# Shaping a helical minibinder against a DUF559 domain

A tryptophan beside a strip of nonpolar helical residues marks the binding site on the DUF559 domain-containing protein of Rothia nasimurium. The binder is a 64-residue miniprotein that meets it with two helices. All structures and binding outcomes here come from a prediction model, not from measurement.

Target sequence: MSPYAESPGETLLRLILIDAGLPEPAEQVEVTVSGLRFRLDLAYPNQMVALEFDGEVKYESFGPRQDSEWSERRRESLLQNSGWTVRRYRWVDLMTRRAEIVAEIRYLLNR

Starting binder: SSRRDEIAKLIKEIRDEIKELREEIERAKARGKGGGEIIEAIEEKIKILENMLKYLYRLKRRAQ

The predicted pose of the binder on its target:
Amino acid sequence: MSPYAESPGETLLRLILIDAGLPEPAEQVEVTVSGLRFRLDLAYPNQMVALEFDGEVKYESFGPRQDSEWSERRRESLLQNSGWTVRRYRWVDLMTRRAEIVAEIRYLLNR
Amino acid sequence: SSRRDEIAKLIKEIRDEIKELREEIERAKARGKGGGEIIEAIEEKIKILENMLKYLYRLKRRAQ
Repeated sequence: MSPYAESPGETLLRLILIDAGLPEPAEQVEVTVSGLRFRLDLAYPNQMVALEFDGEVKYESFGPRQDSEWSERRRESLLQNSGWTVRRYRWVDLMTRRAEIVAEIRYLLNR
Repeated sequence: SSRRDEIAKLIKEIRDEIKELREEIERAKARGKGGGEIIEAIEEKIKILENMLKYLYRLKRRAQ
């Protein structure tokens, strides 16, 4: 079974950026940080900007989900310590704050 | 492969999700009491998705 390139939220985020005239981000980017491989939803590797879509069912259980939350914090810390800027967006952000998202990412790409 | 095709595929996926959510509302109504908060939460999600469809239809038109 071949993997999906991205979820509907990731597709919407990418389309918003393209519609605003920003460069098309790379999809499903693999990076190695401290010997560990991570997969980024969308990224601008040259600027080390990672963009992630946070779905509506982020925390479903305390047991396995608690471990997932700690893994996500560790992942983000490792990425940030290596120079990546990580930005996370939800459905409501994509629907109500598109101009702000575009402005933020444009700033990050030109800093 | 075209930008319009990508938008159309996303529109279809979102319309399918709305259809599933509406079916869930009907099932919750059939179960009777205790469903009001669940139904309201699902209706809020549908509103968000419907607003997303409006944006996507505009985006599809500009892709022409």

Initially, the binder's first helix lies against target P8, T11, L12, R14 and L15, while its second reaches target W91, M95, I16, D19 and R98. Mutations always refer to the binder. Each candidate is built on the incumbent, the best design so far, and its mutations are kept only if it outperforms that design.

## The contact faces of the two helices

L10Q sharply lowers predicted affinity. The original leucine, in the first helix, nestles against target P8, T11 and L12, whereas the glutamine variant cannot be placed reliably on the target. A polar amide is probably a poor match for this largely nonpolar patch.

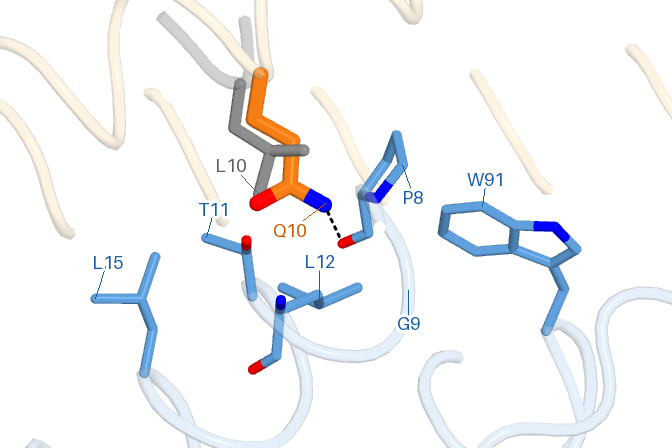
L10Q near target P8, T11 and L12, with the old side chain gray, the new one orange and target residues blue. Here and below, any dashes link polar atoms that lie close in one sampled model; the discussion ignores those that don't recur across predictions.

Y55H+L59I is predicted to bind far worse. In the second helix, binder Y55 spans target L12, I16 and R98, and binder L59 rests on target D19. The mutant has no dependable binding geometry. The smaller, more polar ring or the branching of isoleucine could be responsible.

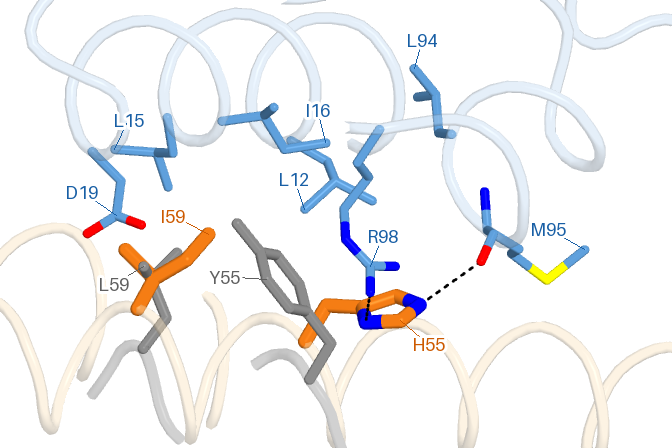
Y55H+L59I near target L12, I16, D19 and R98.

E17Q+L59F underperforms in silico. Glutamine removes a like-charge approach to target E56 but finds no lasting partner. Phenylalanine keeps the contact with target D19 and reaches target L15, which binder I7 now loses. The ring may displace I7, although neither mutation is tested alone.

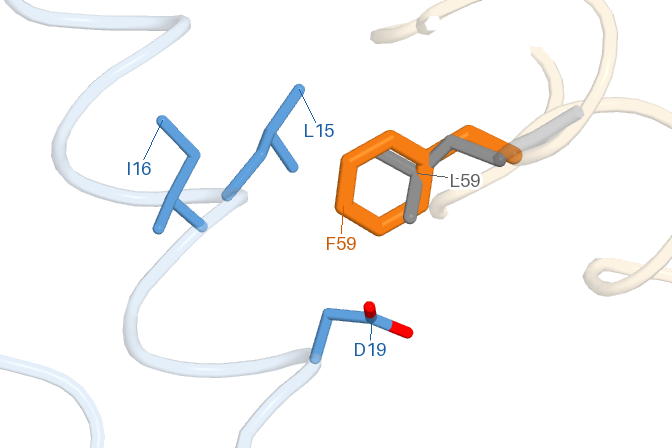
L59F near target L15, I16 and D19.

E6A+I48T is expected to hurt binding. Binder E6 gives up its salt bridge to target R14, and the alanine only grazes the surface. Threonine at binder position 48 retains little of isoleucine's contact with target M95. Either loss could account for the decline.

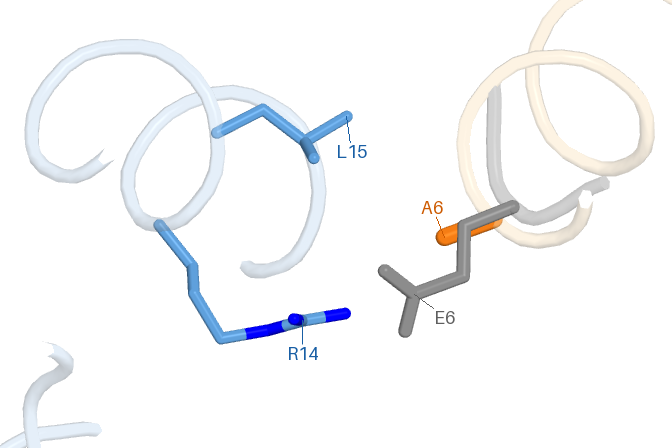
E6A near target R14 and L15.

## The second helix and the target's polar rim

K45E leaves predicted affinity about level. The lysine lies along target E56 and forms a salt bridge with it, while the glutamate instead hydrogen-bonds to target Y59. Since the charge can be reversed, the original bridge appears dispensable. The starting design remains the incumbent.

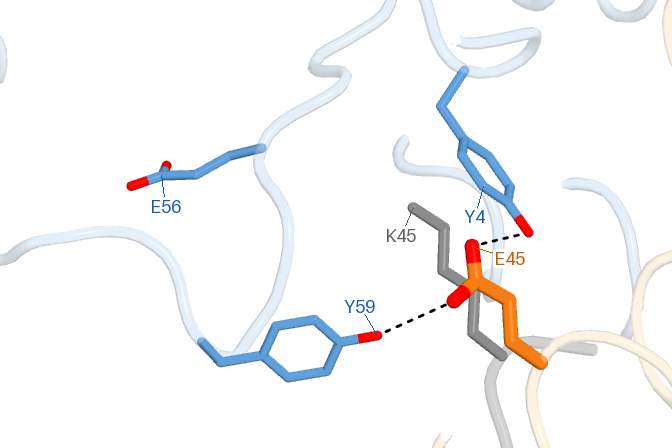
K45E near target E56 and Y59.

Y55W+R58K performs much like the incumbent in silico. Tryptophan still covers target L12 and I16 and trades target R98 for D19, while binder L59 gains contact with target L15. Lysine at binder position 58 avoids arginine's like-charge approach to target R98. A larger ring seems tolerated at 55, at least in this pairing.

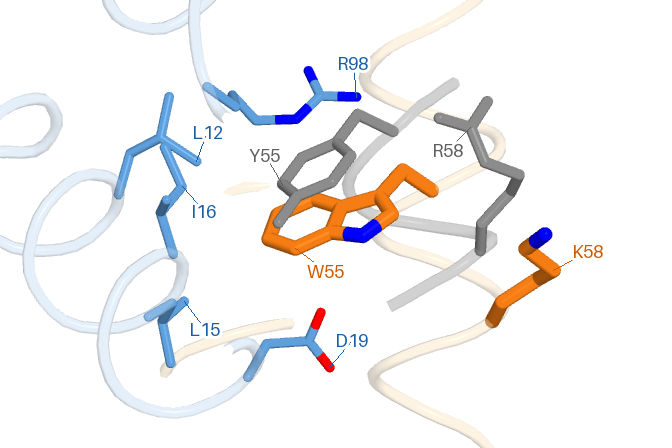
Y55W+R58K near target L12, I16, D19 and R98.

L49R is predicted to bind about equally well. The leucine has no persistent target contact, and the arginine forms a salt bridge with target E56. Exposed ion pairs often contribute little because both partners are already well hydrated, which may apply here.

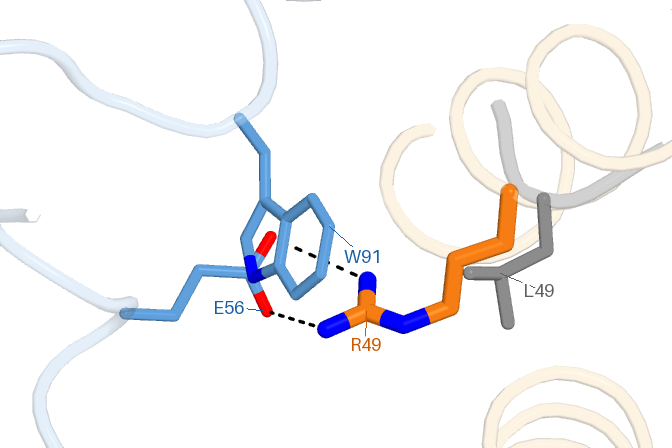
L49R near target E56 and W91.

## The outer ends of the helices

With E6Q+L59A, predicted affinity falls steeply, and the model no longer settles on a complex. Glutamine lacks the charge that pairs binder E6 with target R14, and alanine removes most of the side chain resting on target D19. Their separate costs are unknown.

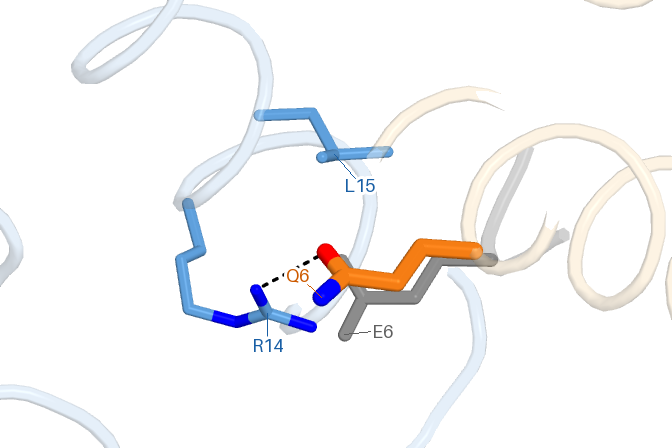
E6Q near target R14 and L15.

E6W+L10S underperforms badly in silico, again leaving the binder's placement uncertain. Tryptophan cannot form the salt bridge to target R14, and serine is small and polar where leucine covered target P8, T11 and L12. The result agrees with L10Q, though E6W may contribute.

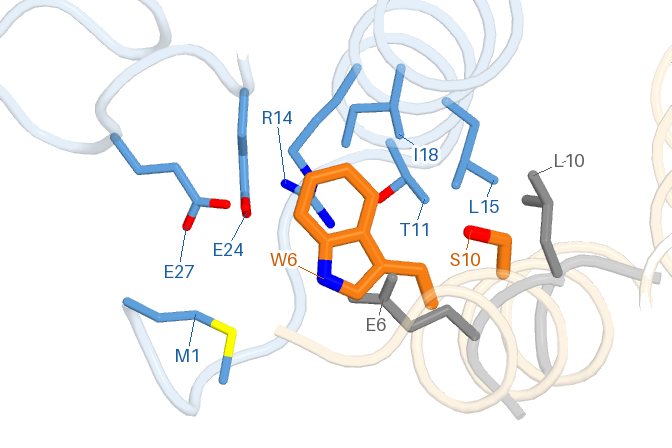
E6W+L10S near target T11, R14 and L15.

## Around target W91 and the neighboring helix

L49R+M52G outperforms the starting design in silico and becomes the incumbent. Arginine again pairs with target E56. Binder M52 had touched target L12, W91 and M95, whereas glycine only brushes M95, and binder I14 now reaches target W91.

Because L49R alone is neutral, the gain points to M52G, at least alongside that arginine. Glycine usually destabilizes a helix, but removing the methionine may let the binder sit closer to the target's tryptophan.

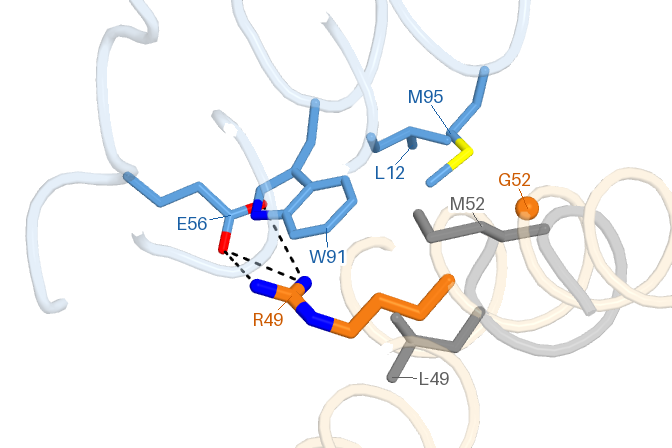
L49R+M52G near target L12, E56, W91 and M95.

I7K is expected to hurt binding severely. Both isoleucine and lysine touch target L15, so the contacts do not explain the drop. Placing a charge against a nonpolar side chain is one possible cost.

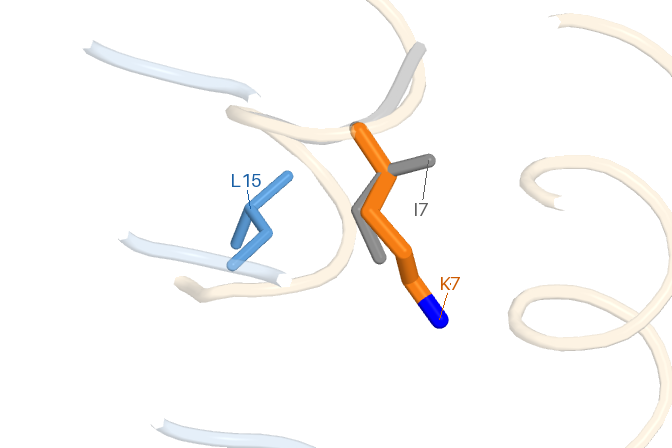
I7K beside target L15.

Predicted affinity also falls sharply with Y55R. In the incumbent, the tyrosine lies against target I16 and R98 and hydrogen-bonds to target D19. The arginine variant has no reliable placement. It lacks the aromatic ring and would bring a positive charge near target R98, and both changes are plausibly unfavorable.

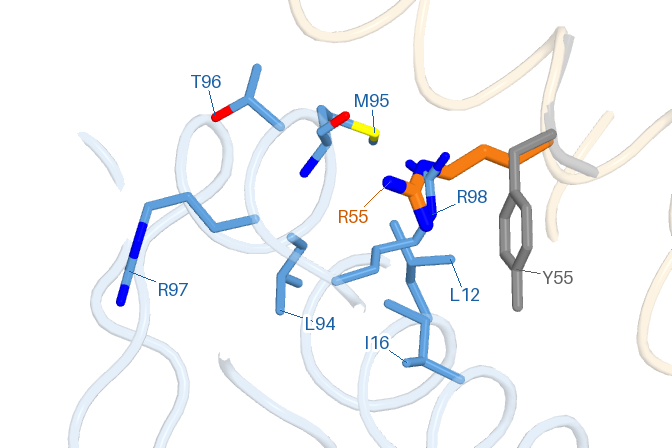
Y55R laid onto the earlier design's pose, near target L12, I16 and R98.

E37P+R49N is predicted to bind better, and both mutations enter the incumbent. Asparagine exchanges the salt bridge to target E56 for a hydrogen bond to target W91, a role suited to a short, neutral amide. Binder position 37 has no lasting target contact before or after. It lies at the start of the second helix, where proline is often accommodated. Credit cannot be assigned to either mutation alone.

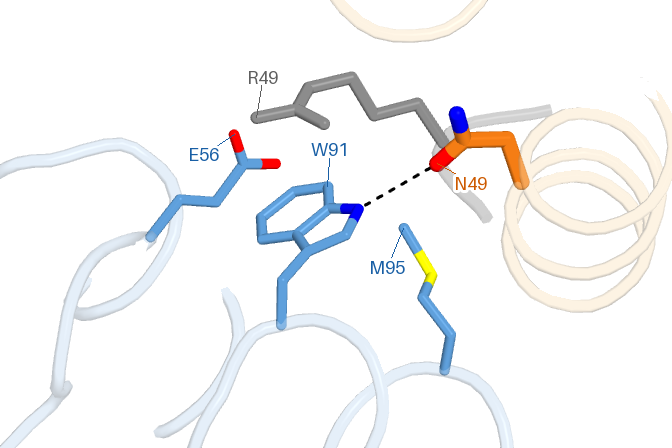
R49N near target E56, W91 and M95.

## The first helix and its surroundings

L10A+R22Q underperforms by a wide margin in silico. Alanine loses leucine's contacts with target P8 and L12, and binder position 22 stays clear of the target. Binder E13 and L56 pick up target P8 and L12, respectively, but apparently cannot compensate. Given L10Q, the missing leucine is the likelier cause.

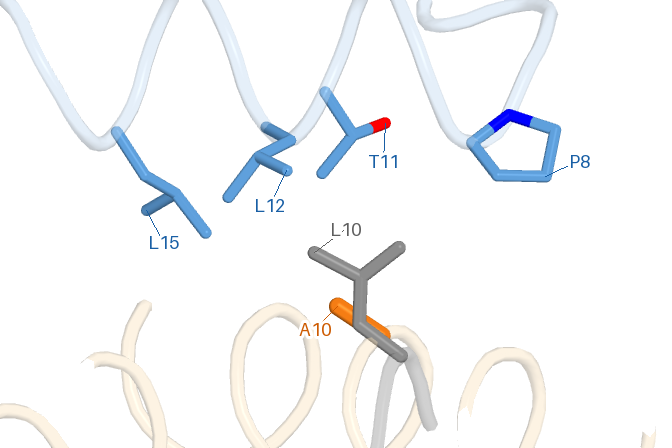
L10A near target P8, T11, L12 and L15.

With I38E, predicted affinity rises, and the mutation is carried forward. Neither side chain makes lasting contact with the target from this spot early in the second helix. Elsewhere, binder E13 meets target P8, and binder E17 gains a salt bridge to target K58 and a hydrogen bond to target Y59. The effect seems indirect. Glutamate is favorable near a helix's N-terminus and may subtly reposition the helices.

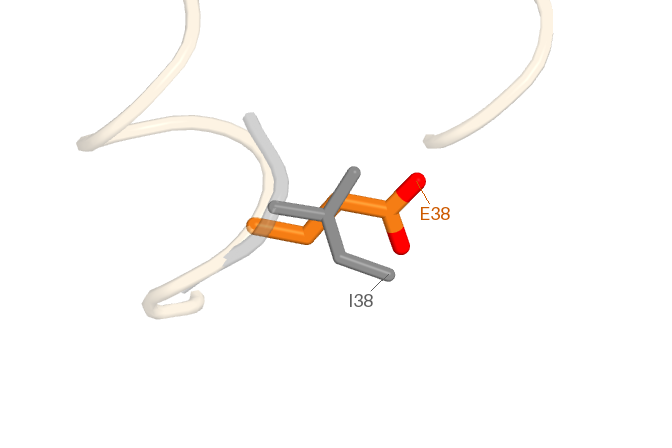
I38E, with no target residue close enough to be drawn.

I7V makes little difference to predicted affinity and is not retained. Isoleucine and valine both touch target L15 only lightly. Set beside I7K, this suggests that nonpolar character matters more here than exact size.

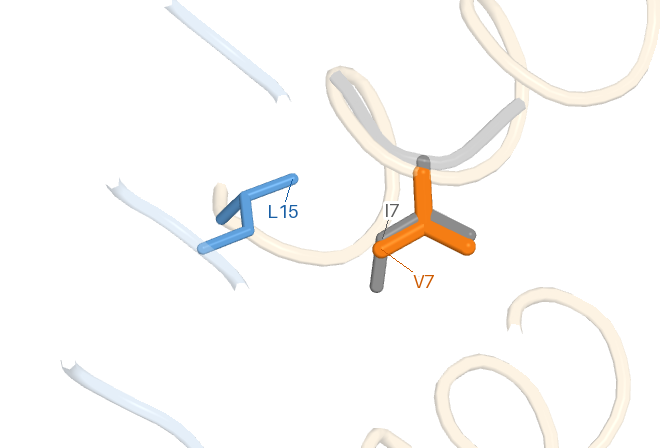
I7V beside target L15.

L10A+N51A is predicted to bind much worse. Binder position 10 loses target P8, T11 and L12, and binder position 51 loses its hydrogen bond to target R98. Both candidates containing L10A fare poorly, so the value of that hydrogen bond remains unresolved.

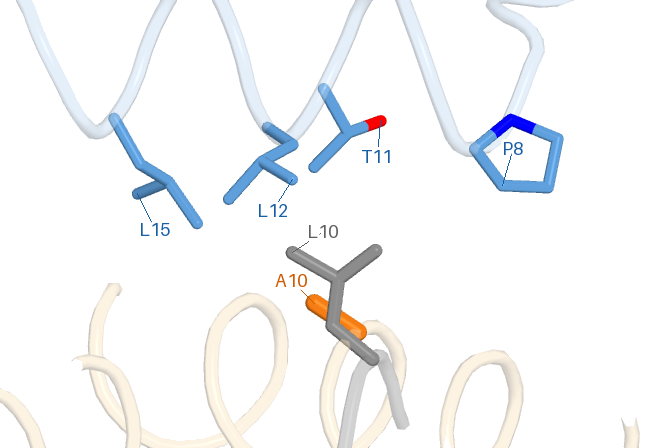
L10A beside target P8, T11 and L12.

L10Y+L59N is expected to hurt binding substantially. Tyrosine touches target P8 and T11 and hydrogen-bonds to T11, but misses target L12. Asparagine replaces leucine's contact with target D19 by a hydrogen bond. The new polar bonds appear not to repay the lost leucine contacts, though the two mutations cannot be separated.

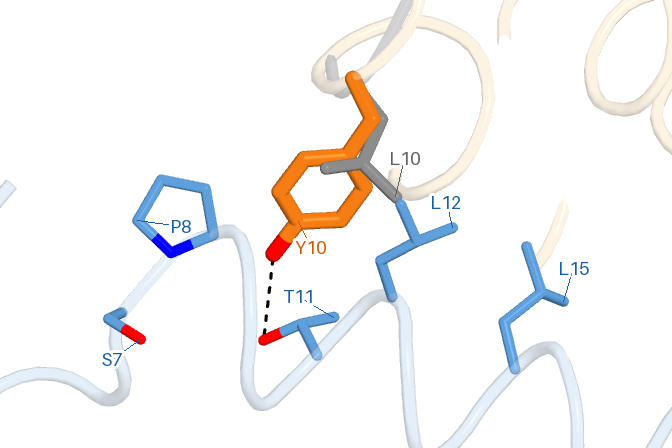
L10Y near target P8, T11 and L12.

## The resulting complex

The best design carries E37P+I38E+L49N+M52G relative to the start. It far outperforms the starting binder in silico, and its interface is predicted with confidence.

Final binder: SSRRDEIAKLIKEIRDEIKELREEIERAKARGKGGGPEIEAIEEKIKINENGLKYLYRLKRRAQ

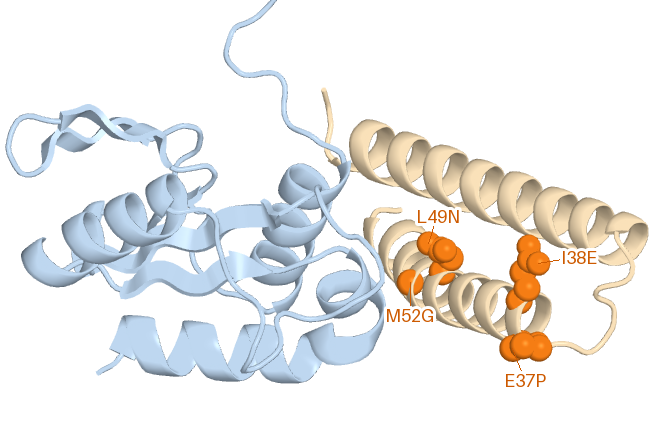
The whole final complex, with the target pale blue, the binder pale orange and side chains that differ from the start as orange spheres.

## What the target wants from a binder

The predictions favor leucine at binder position 10, against target P8, T11 and L12. Every candidate that replaces it, whether with a polar, small or aromatic residue, is predicted to bind far worse. They also favor an aliphatic residue rather than lysine at binder position 7, and a large aromatic ring rather than arginine at 55, over target I16.

Near target W91, the predictions favor leaving room. The best design has glycine at binder position 52, with binder I14 against the tryptophan and binder N49 hydrogen-bonded to it and to target Y59. Binder I48 covers target Y59, V92, M95 and T96.

Binder E6, I48 and L59 are prudent to keep, although the evidence comes only from paired mutations. At the edges, binder E6, E17 and R62 pair with target R14, K58 and D19, respectively, while salt bridges to target E56 bring no evident predicted benefit. Away from the interface, the predictions favor glutamate at binder position 38, in a design with proline at 37. They argue against trading the leucine contacts at binder positions 10 and 59 for extra hydrogen bonds.